The binder covered a mostly helical face of an HTH cro/C1-type domain-containing protein from Paenibacillus, where a strip of hydrophobic side chains runs between charged and polar ones. It was a 65-residue minibinder with two helices joined by an acidic loop. All structures and binding outcomes here were computed, not measured.

Target sequence: MIKTETAYRRAKEKLKDHKAYIANEKLRLESMGLSKDQISHAVQPLLAFKGELEQDIQHYEMIKQGVFLPIETIMEVGKNLIAHRIYMNLSQAELAKRLGVSEAQVSRDERNEYEGATTEKIQSVMNALGLKTTIHIETAAV

Starting binder: MPDLDSLSLDQLRALYDSVRRIAEFIARLSDDDDDDDEDSRIIRQAKEYSRSYARALRRAIRRKQ

The two are predicted to dock like this:
């Protein structure tokens, strides 16, 4: 997940370099008479990396526009908190100050997407970001 | 998998060179990343794929020499 403007700019440059490299390798292998399928096999790792990079970039751009992925399970709350921090243009250091913890703690929490965080920590982060939540739990048909 | 034995020696060498250079290119990109967990897994998978394919290509080259 892209978490900073600097990481976003680096990701955009990597994507440009990936696209150029893939195009050049395809042309070179085509000049040797290799088929599309053989070329696709050779460049498959680059295609996978490019796809992941495109998804990460698109996700960051959506966050900056105020578009957030829905929370469908409790496991997705942490990623949504990170997204809201990015949207508000708050640094990890500024969030850490609001929480009364070290920047290193926030950095670790975000690297782990708040996995294993207590409900108390999750609520304190929501409060520090000024977020209001409503949780609806429904019984599935059994 | 494509049939490597149907390819010429020059074609096999071009594929081997490409797979080796791709692995090096990916390794350089991983050195610049700030988020290690997801990128490390994808990089590891990419390296394993490239190593496996390079070994298959090297074996096919030897069969034609």

The first trial combined Q11R and L15S in the binder's first helix. Q11 had hydrogen-bonded to the backbone of target M32 and rested on L34, while L15 lay against target L29 and L34. With both swaps in place, predicted binding was far weaker than for the starting design, which was kept. The variant had no reliable pose, so its contacts were unknown. Losing the leucine's hydrophobic bulk could explain this, but the arginine may have contributed too.

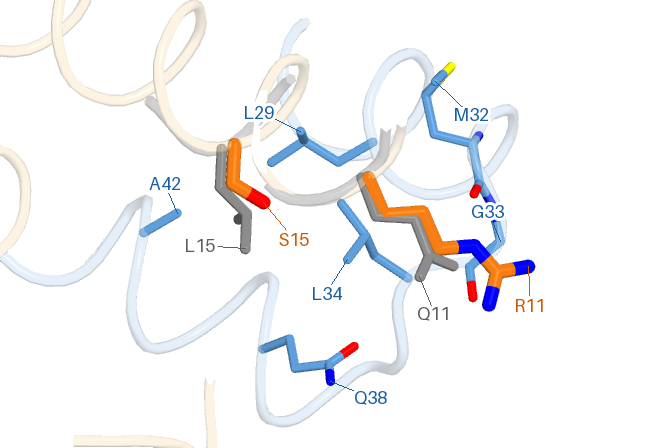
Q11R and L15S laid onto the earlier pose near target L29, M32 and L34, with old side chains gray, new ones orange and target residues blue. Each close-up shows one of several predicted models, with close polar atoms joined by dashes; some don't hold up in repeat predictions, and the text doesn't count them.

Next came A14V, at an alanine that touched target M32 and made a backbone hydrogen bond to R28. Carrying it, the binder was predicted to bind about as well as before, and it was not kept. Valine still touched M32 but lacked the hydrogen bond. Elsewhere, binder D17 gained a salt bridge to target R28 and binder D34 lost one to R10, so the changes may have evened out.

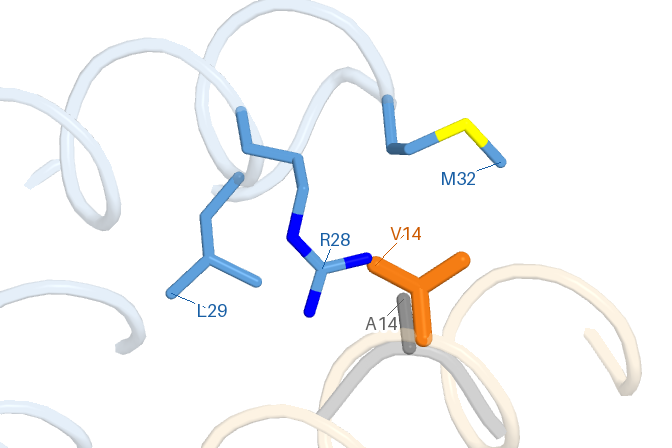
A14V beside target R28, L29 and M32.

D10N removed the charge from a binder residue that only grazed target M32. The swap was binding-neutral in the prediction and was dropped. Asparagine grazed M32 just as lightly, suggesting that this charge mattered little.

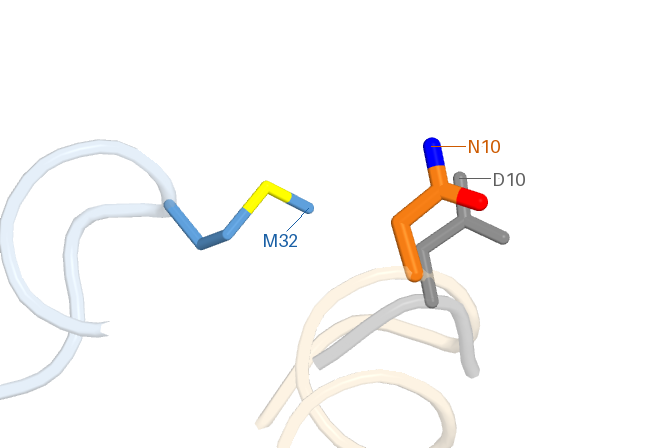
D10N beside target M32.

The following trial paired D10E, at that same fringe position, with I22V, at a first-helix isoleucine that sat on target V43 and L46. With these in place, modelled binding was weaker than for the best design so far, and neither was retained. Glutamate leaned more firmly on M32, while valine touched P45 and L46 and no longer V43. The contacts did not show which swap was responsible.

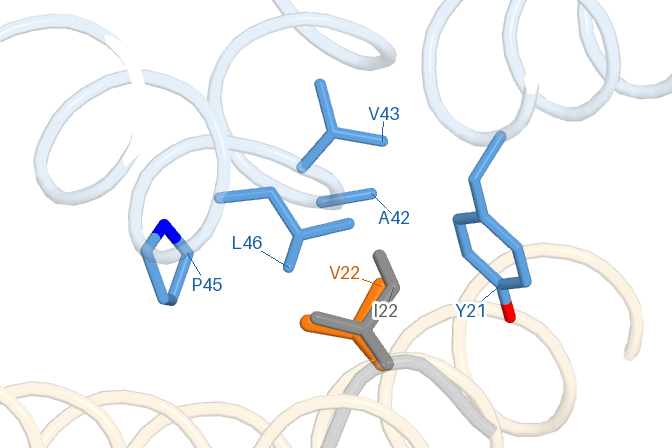
I22V among target A42, V43, P45 and L46.

I22A shortened the same isoleucine further, this time alone. Carrying it, the binder was predicted to be a stronger binder, and it became the best design so far. Alanine touched only target L46. Binder L29 gained a backbone hydrogen bond to target K14 and binder Y49 a hydrogen bond to H41, although binder F25 left L46. A small side chain may have let the helices settle more comfortably. The valine result did not follow a simple size trend, but valine is branched like isoleucine, suits helices less well than alanine, and came with a second swap.

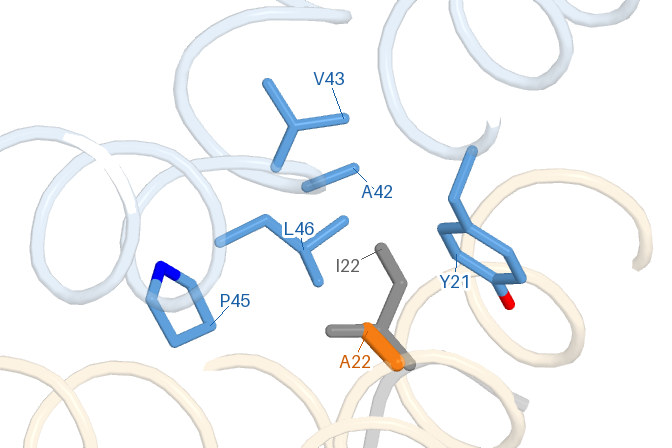
I22A among target A42, V43, P45 and L46.

On that background, L15Y replaced the binder leucine resting on target L29 and L34. It was a large predicted loss for binding and was discarded. Tyrosine kept L34, reached Q38 and A42, and hydrogen-bonded to the Q38 backbone, but it left target L29. Binder Y53 also came off A42. The ring probably fitted the leucine's niche poorly, and its new contacts did not compensate.

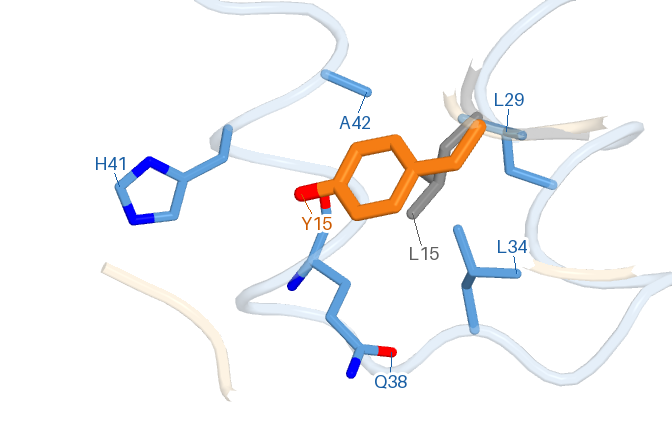
L15Y among target L29, L34, Q38 and A42.

D33A changed a loop aspartate that had formed a salt bridge with target K14 in the starting design but now only brushed it. With alanine in place, predicted binding was about the same as for the best design so far, which stayed unchanged. Alanine lightly touched target R10 and K14, so the charge appeared dispensable.

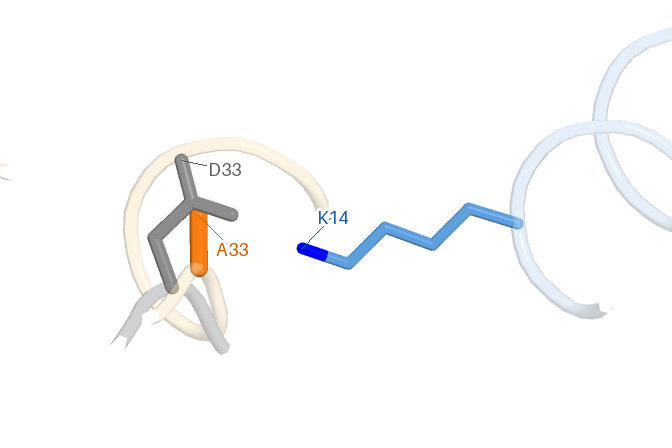
D33A beside target K14.

Then L7I and V19E were tried together. L7, in the binder's opening loop, had lain on target L34 and Q38, and V19, in the first helix, on A42. Carrying both, the binder was expected to bind no differently, and the pair was set aside. Isoleucine kept only Q38, and glutamate skimmed H41, A42 and P45. New contacts from binder P2 and D3 to target Q38 may have offset the looser packing.

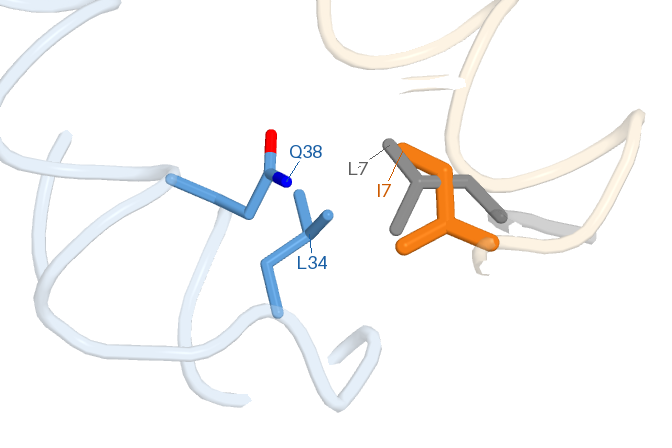
L7I beside target L34 and Q38.

L29W came with D34E. Binder L29, late in the first helix, had touched target K14 and H18 and made a backbone hydrogen bond to K14, while loop residue D34 had no lasting contact in this design. The pair was computed to be binding-neutral and was not kept. Tryptophan lay against target K14, D17 and F49 without the hydrogen bond, and glutamate just reached T4. This end of the helix seemed to have room for a large ring but little to gain from one.

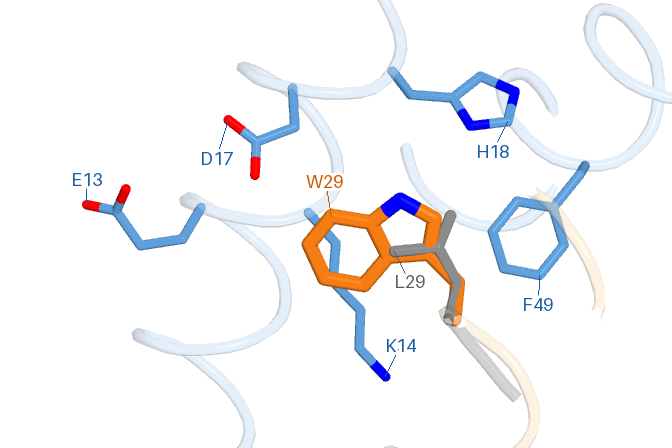
L29W among target K14, D17, H18 and F49.

I26L altered a first-helix residue seated on target P45, L46 and F49. With leucine in place, modelled binding was about level with the best design so far, so isoleucine stayed. Leucine covered the same residues, although binder L29 lost its hold on target K14 and H18. Either aliphatic shape apparently suited this hydrophobic patch.

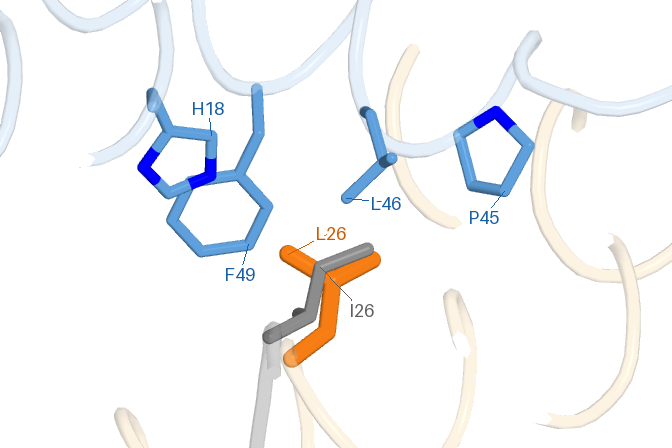
I26L against target P45, L46 and F49.

A22M put a long side chain where the binder's alanine had touched only target L46. Carrying it, the binder was predicted to be a far weaker binder, and alanine was retained. Methionine reached target Y21, A42, V43 and L46 and made a backbone hydrogen bond to Y21, while binder V19 lost A42. Its bulk may have wedged the helix out of its preferred seat, so touching more of the target brought no benefit.

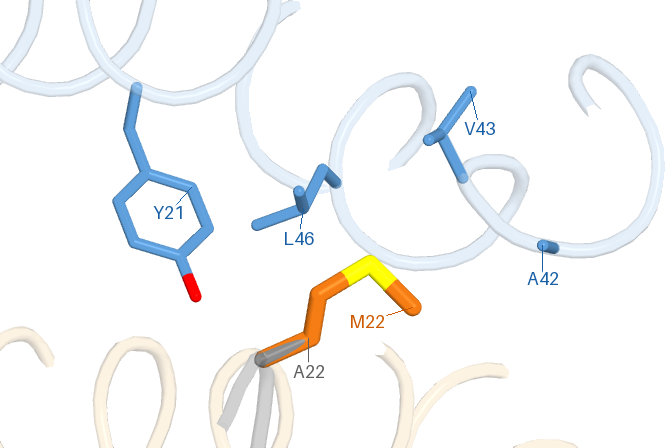
A22M among target Y21, A42, V43 and L46.

P2L replaced a proline near the binder's N-terminus that rested on target H41. The swap was neutral for predicted binding and was left out. Leucine touched Q38 as well as H41, but extra contact from a probably mobile tail seemed to be worth little.

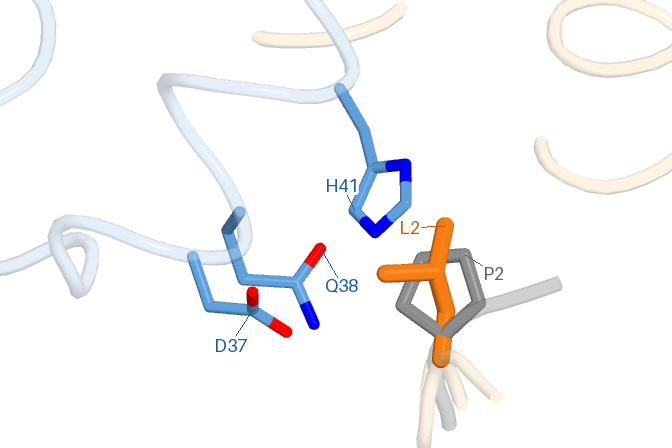
P2L beside target Q38 and H41.

Another trial joined V19A with L29Q. The binder's valine had sat on target A42, and its leucine had engaged K14 and H18. With both in place, computed binding was about the same as for the best design so far, and neither was adopted. Alanine made no lasting contact. Glutamine kept the packing and backbone hydrogen bond with K14 and traded H18 for F49, while binder P2 and D3 picked up target Q38. Neither position seemed to depend strictly on its original hydrophobic side chain.

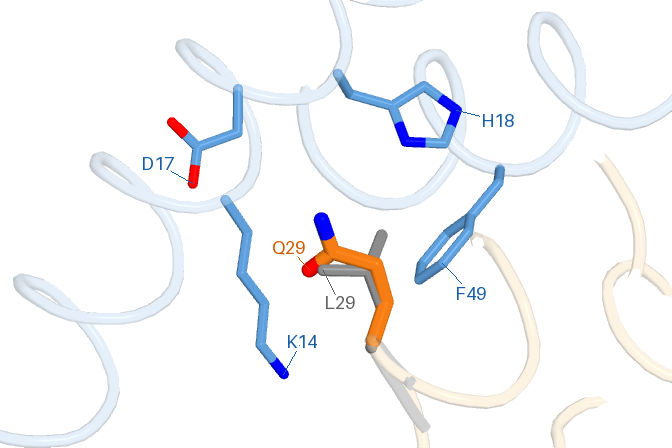
L29Q among target K14, H18 and F49.

F25H and D31A followed, both in the first helix. F25 had lain against target D17, H18 and Y21, whereas D31 had no consistent partner. Carrying the pair, the binder was predicted to bind more strongly, and this became the best design so far, with I22A still included. Histidine hydrogen-bonded to target H18 and kept the contact with Y21, while alanine stayed clear of the target. A polar ring plausibly suited these polar neighbours better than phenylalanine. However, alanine could have steadied the helix or eased repulsion from the acidic loop, and neither swap was tested alone.

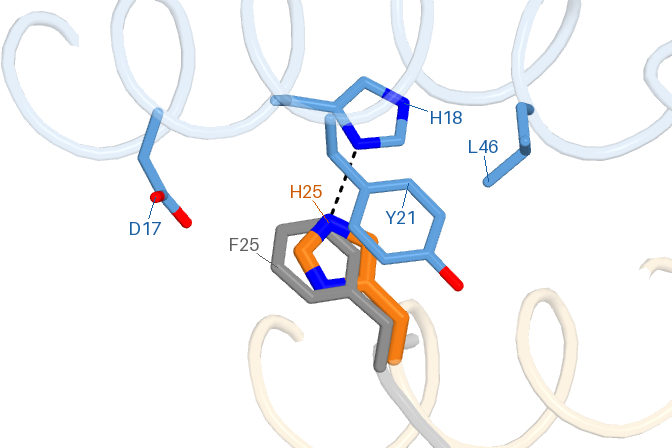
F25H among target D17, H18 and Y21.

L15W returned to the binder leucine on target L29 and L34. It was a large loss for modelled binding and was rejected. Tryptophan spread over target L34, Q38, H41 and A42 but, like tyrosine, missed L29. Binder L7 also lost L34, and V19 lost A42. The likely explanation was again a ring too bulky for the site, here disturbing its neighbours as well.

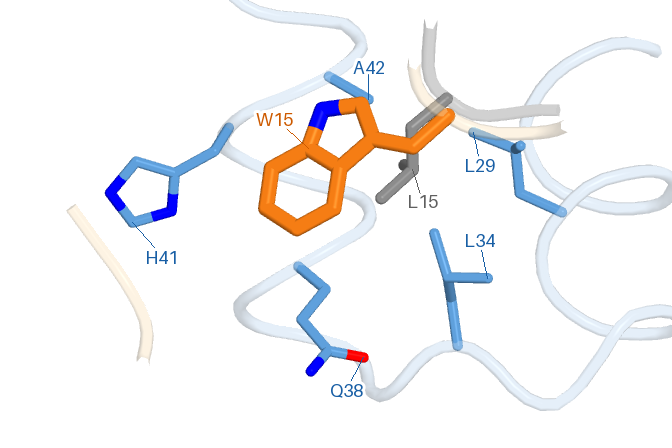
L15W among target L29, L34, Q38, H41 and A42.

S30N was combined with E38G. Binder S30, near the end of the first helix, had only brushed target F49, and E38, in the loop, had no stable contact. With these in place, predicted binding matched the best design so far closely, and they were not carried forward. Asparagine settled against F49 and glycine made no lasting contact, consistent with both positions being peripheral.

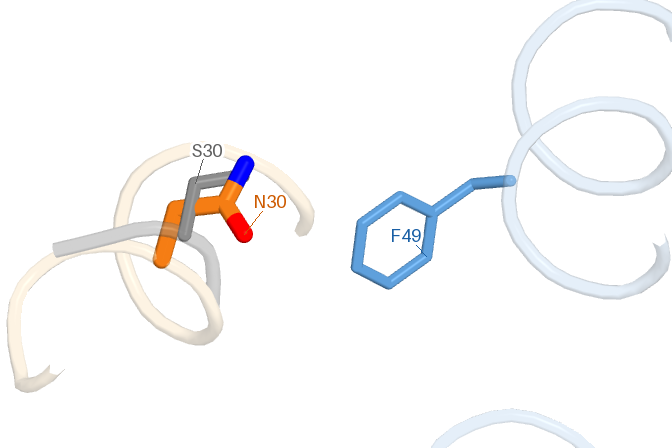
S30N beside target F49.

I42A and Y53F changed the second helix, where I42 had grazed target A48 and Y53 had rested on H41 and A42. Carrying both, the binder was expected to be no different in strength, and the pair was not kept. Alanine still grazed A48 and phenylalanine retained the tyrosine's contacts, suggesting that the hydroxyl was unnecessary.

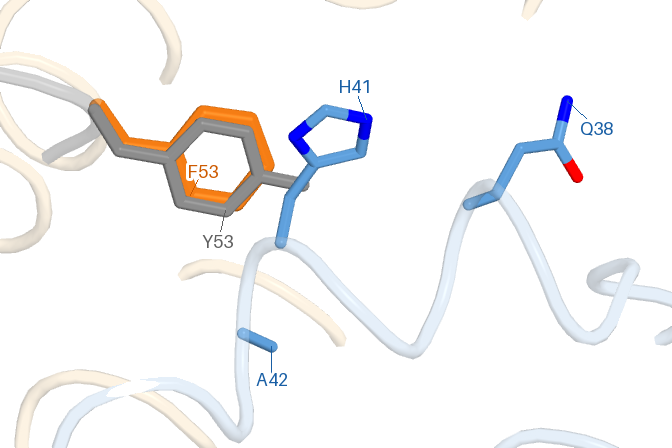
Y53F beside target H41 and A42.

The best design overall carried I22A, F25H and D31A. It was predicted to bind far better than the starting design, with a confidently modelled interface.

Final binder: MPDLDSLSLDQLRALYDSVRRAAEHIARLSADDDDDDEDSRIIRQAKEYSRSYARALRRAIRRKQ

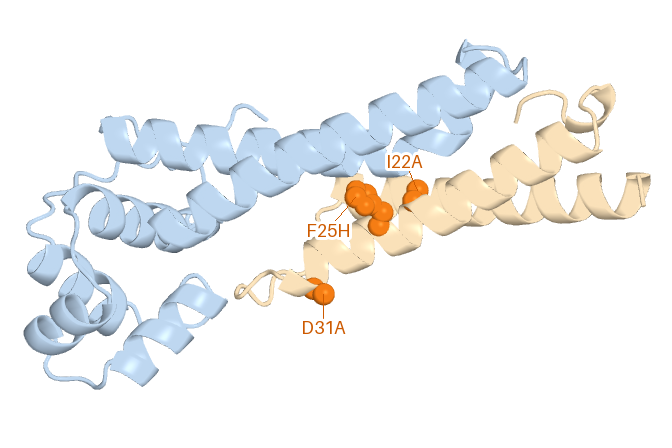
The final complex, with the target pale blue, the binder pale orange and the side chains that differ from the start shown as orange spheres.

Against this target, the predictions favored a close fit along the first helix. Binder position 15 did best as leucine against target L29 and L34, and position 22 as alanine against L46. Position 26 accepted isoleucine or leucine over P45, L46 and F49. At position 25, histidine beside target H18 and Y21 was favored, though only tested together with alanine at 31.

Around that core, binder Q11 hydrogen-bonded to the backbone of target M32, and binder S18 and R21 paired with target E25. From the second helix, I43 covered target F49 and the aromatic Y49 and Y53 lay on H41. These contacts were modelled but mostly untested. Binder positions 2, 19 and 29 tolerated varied side chains, and the loop's salt bridges to target R10 and K14 came and went with little predicted effect.

The predictions argued against large rings at 15, methionine at 22, and the pairs Q11R with L15S and D10E with I22V. At 15 and 22 especially, they favored a side chain that fitted the available space over one that reached more of the target.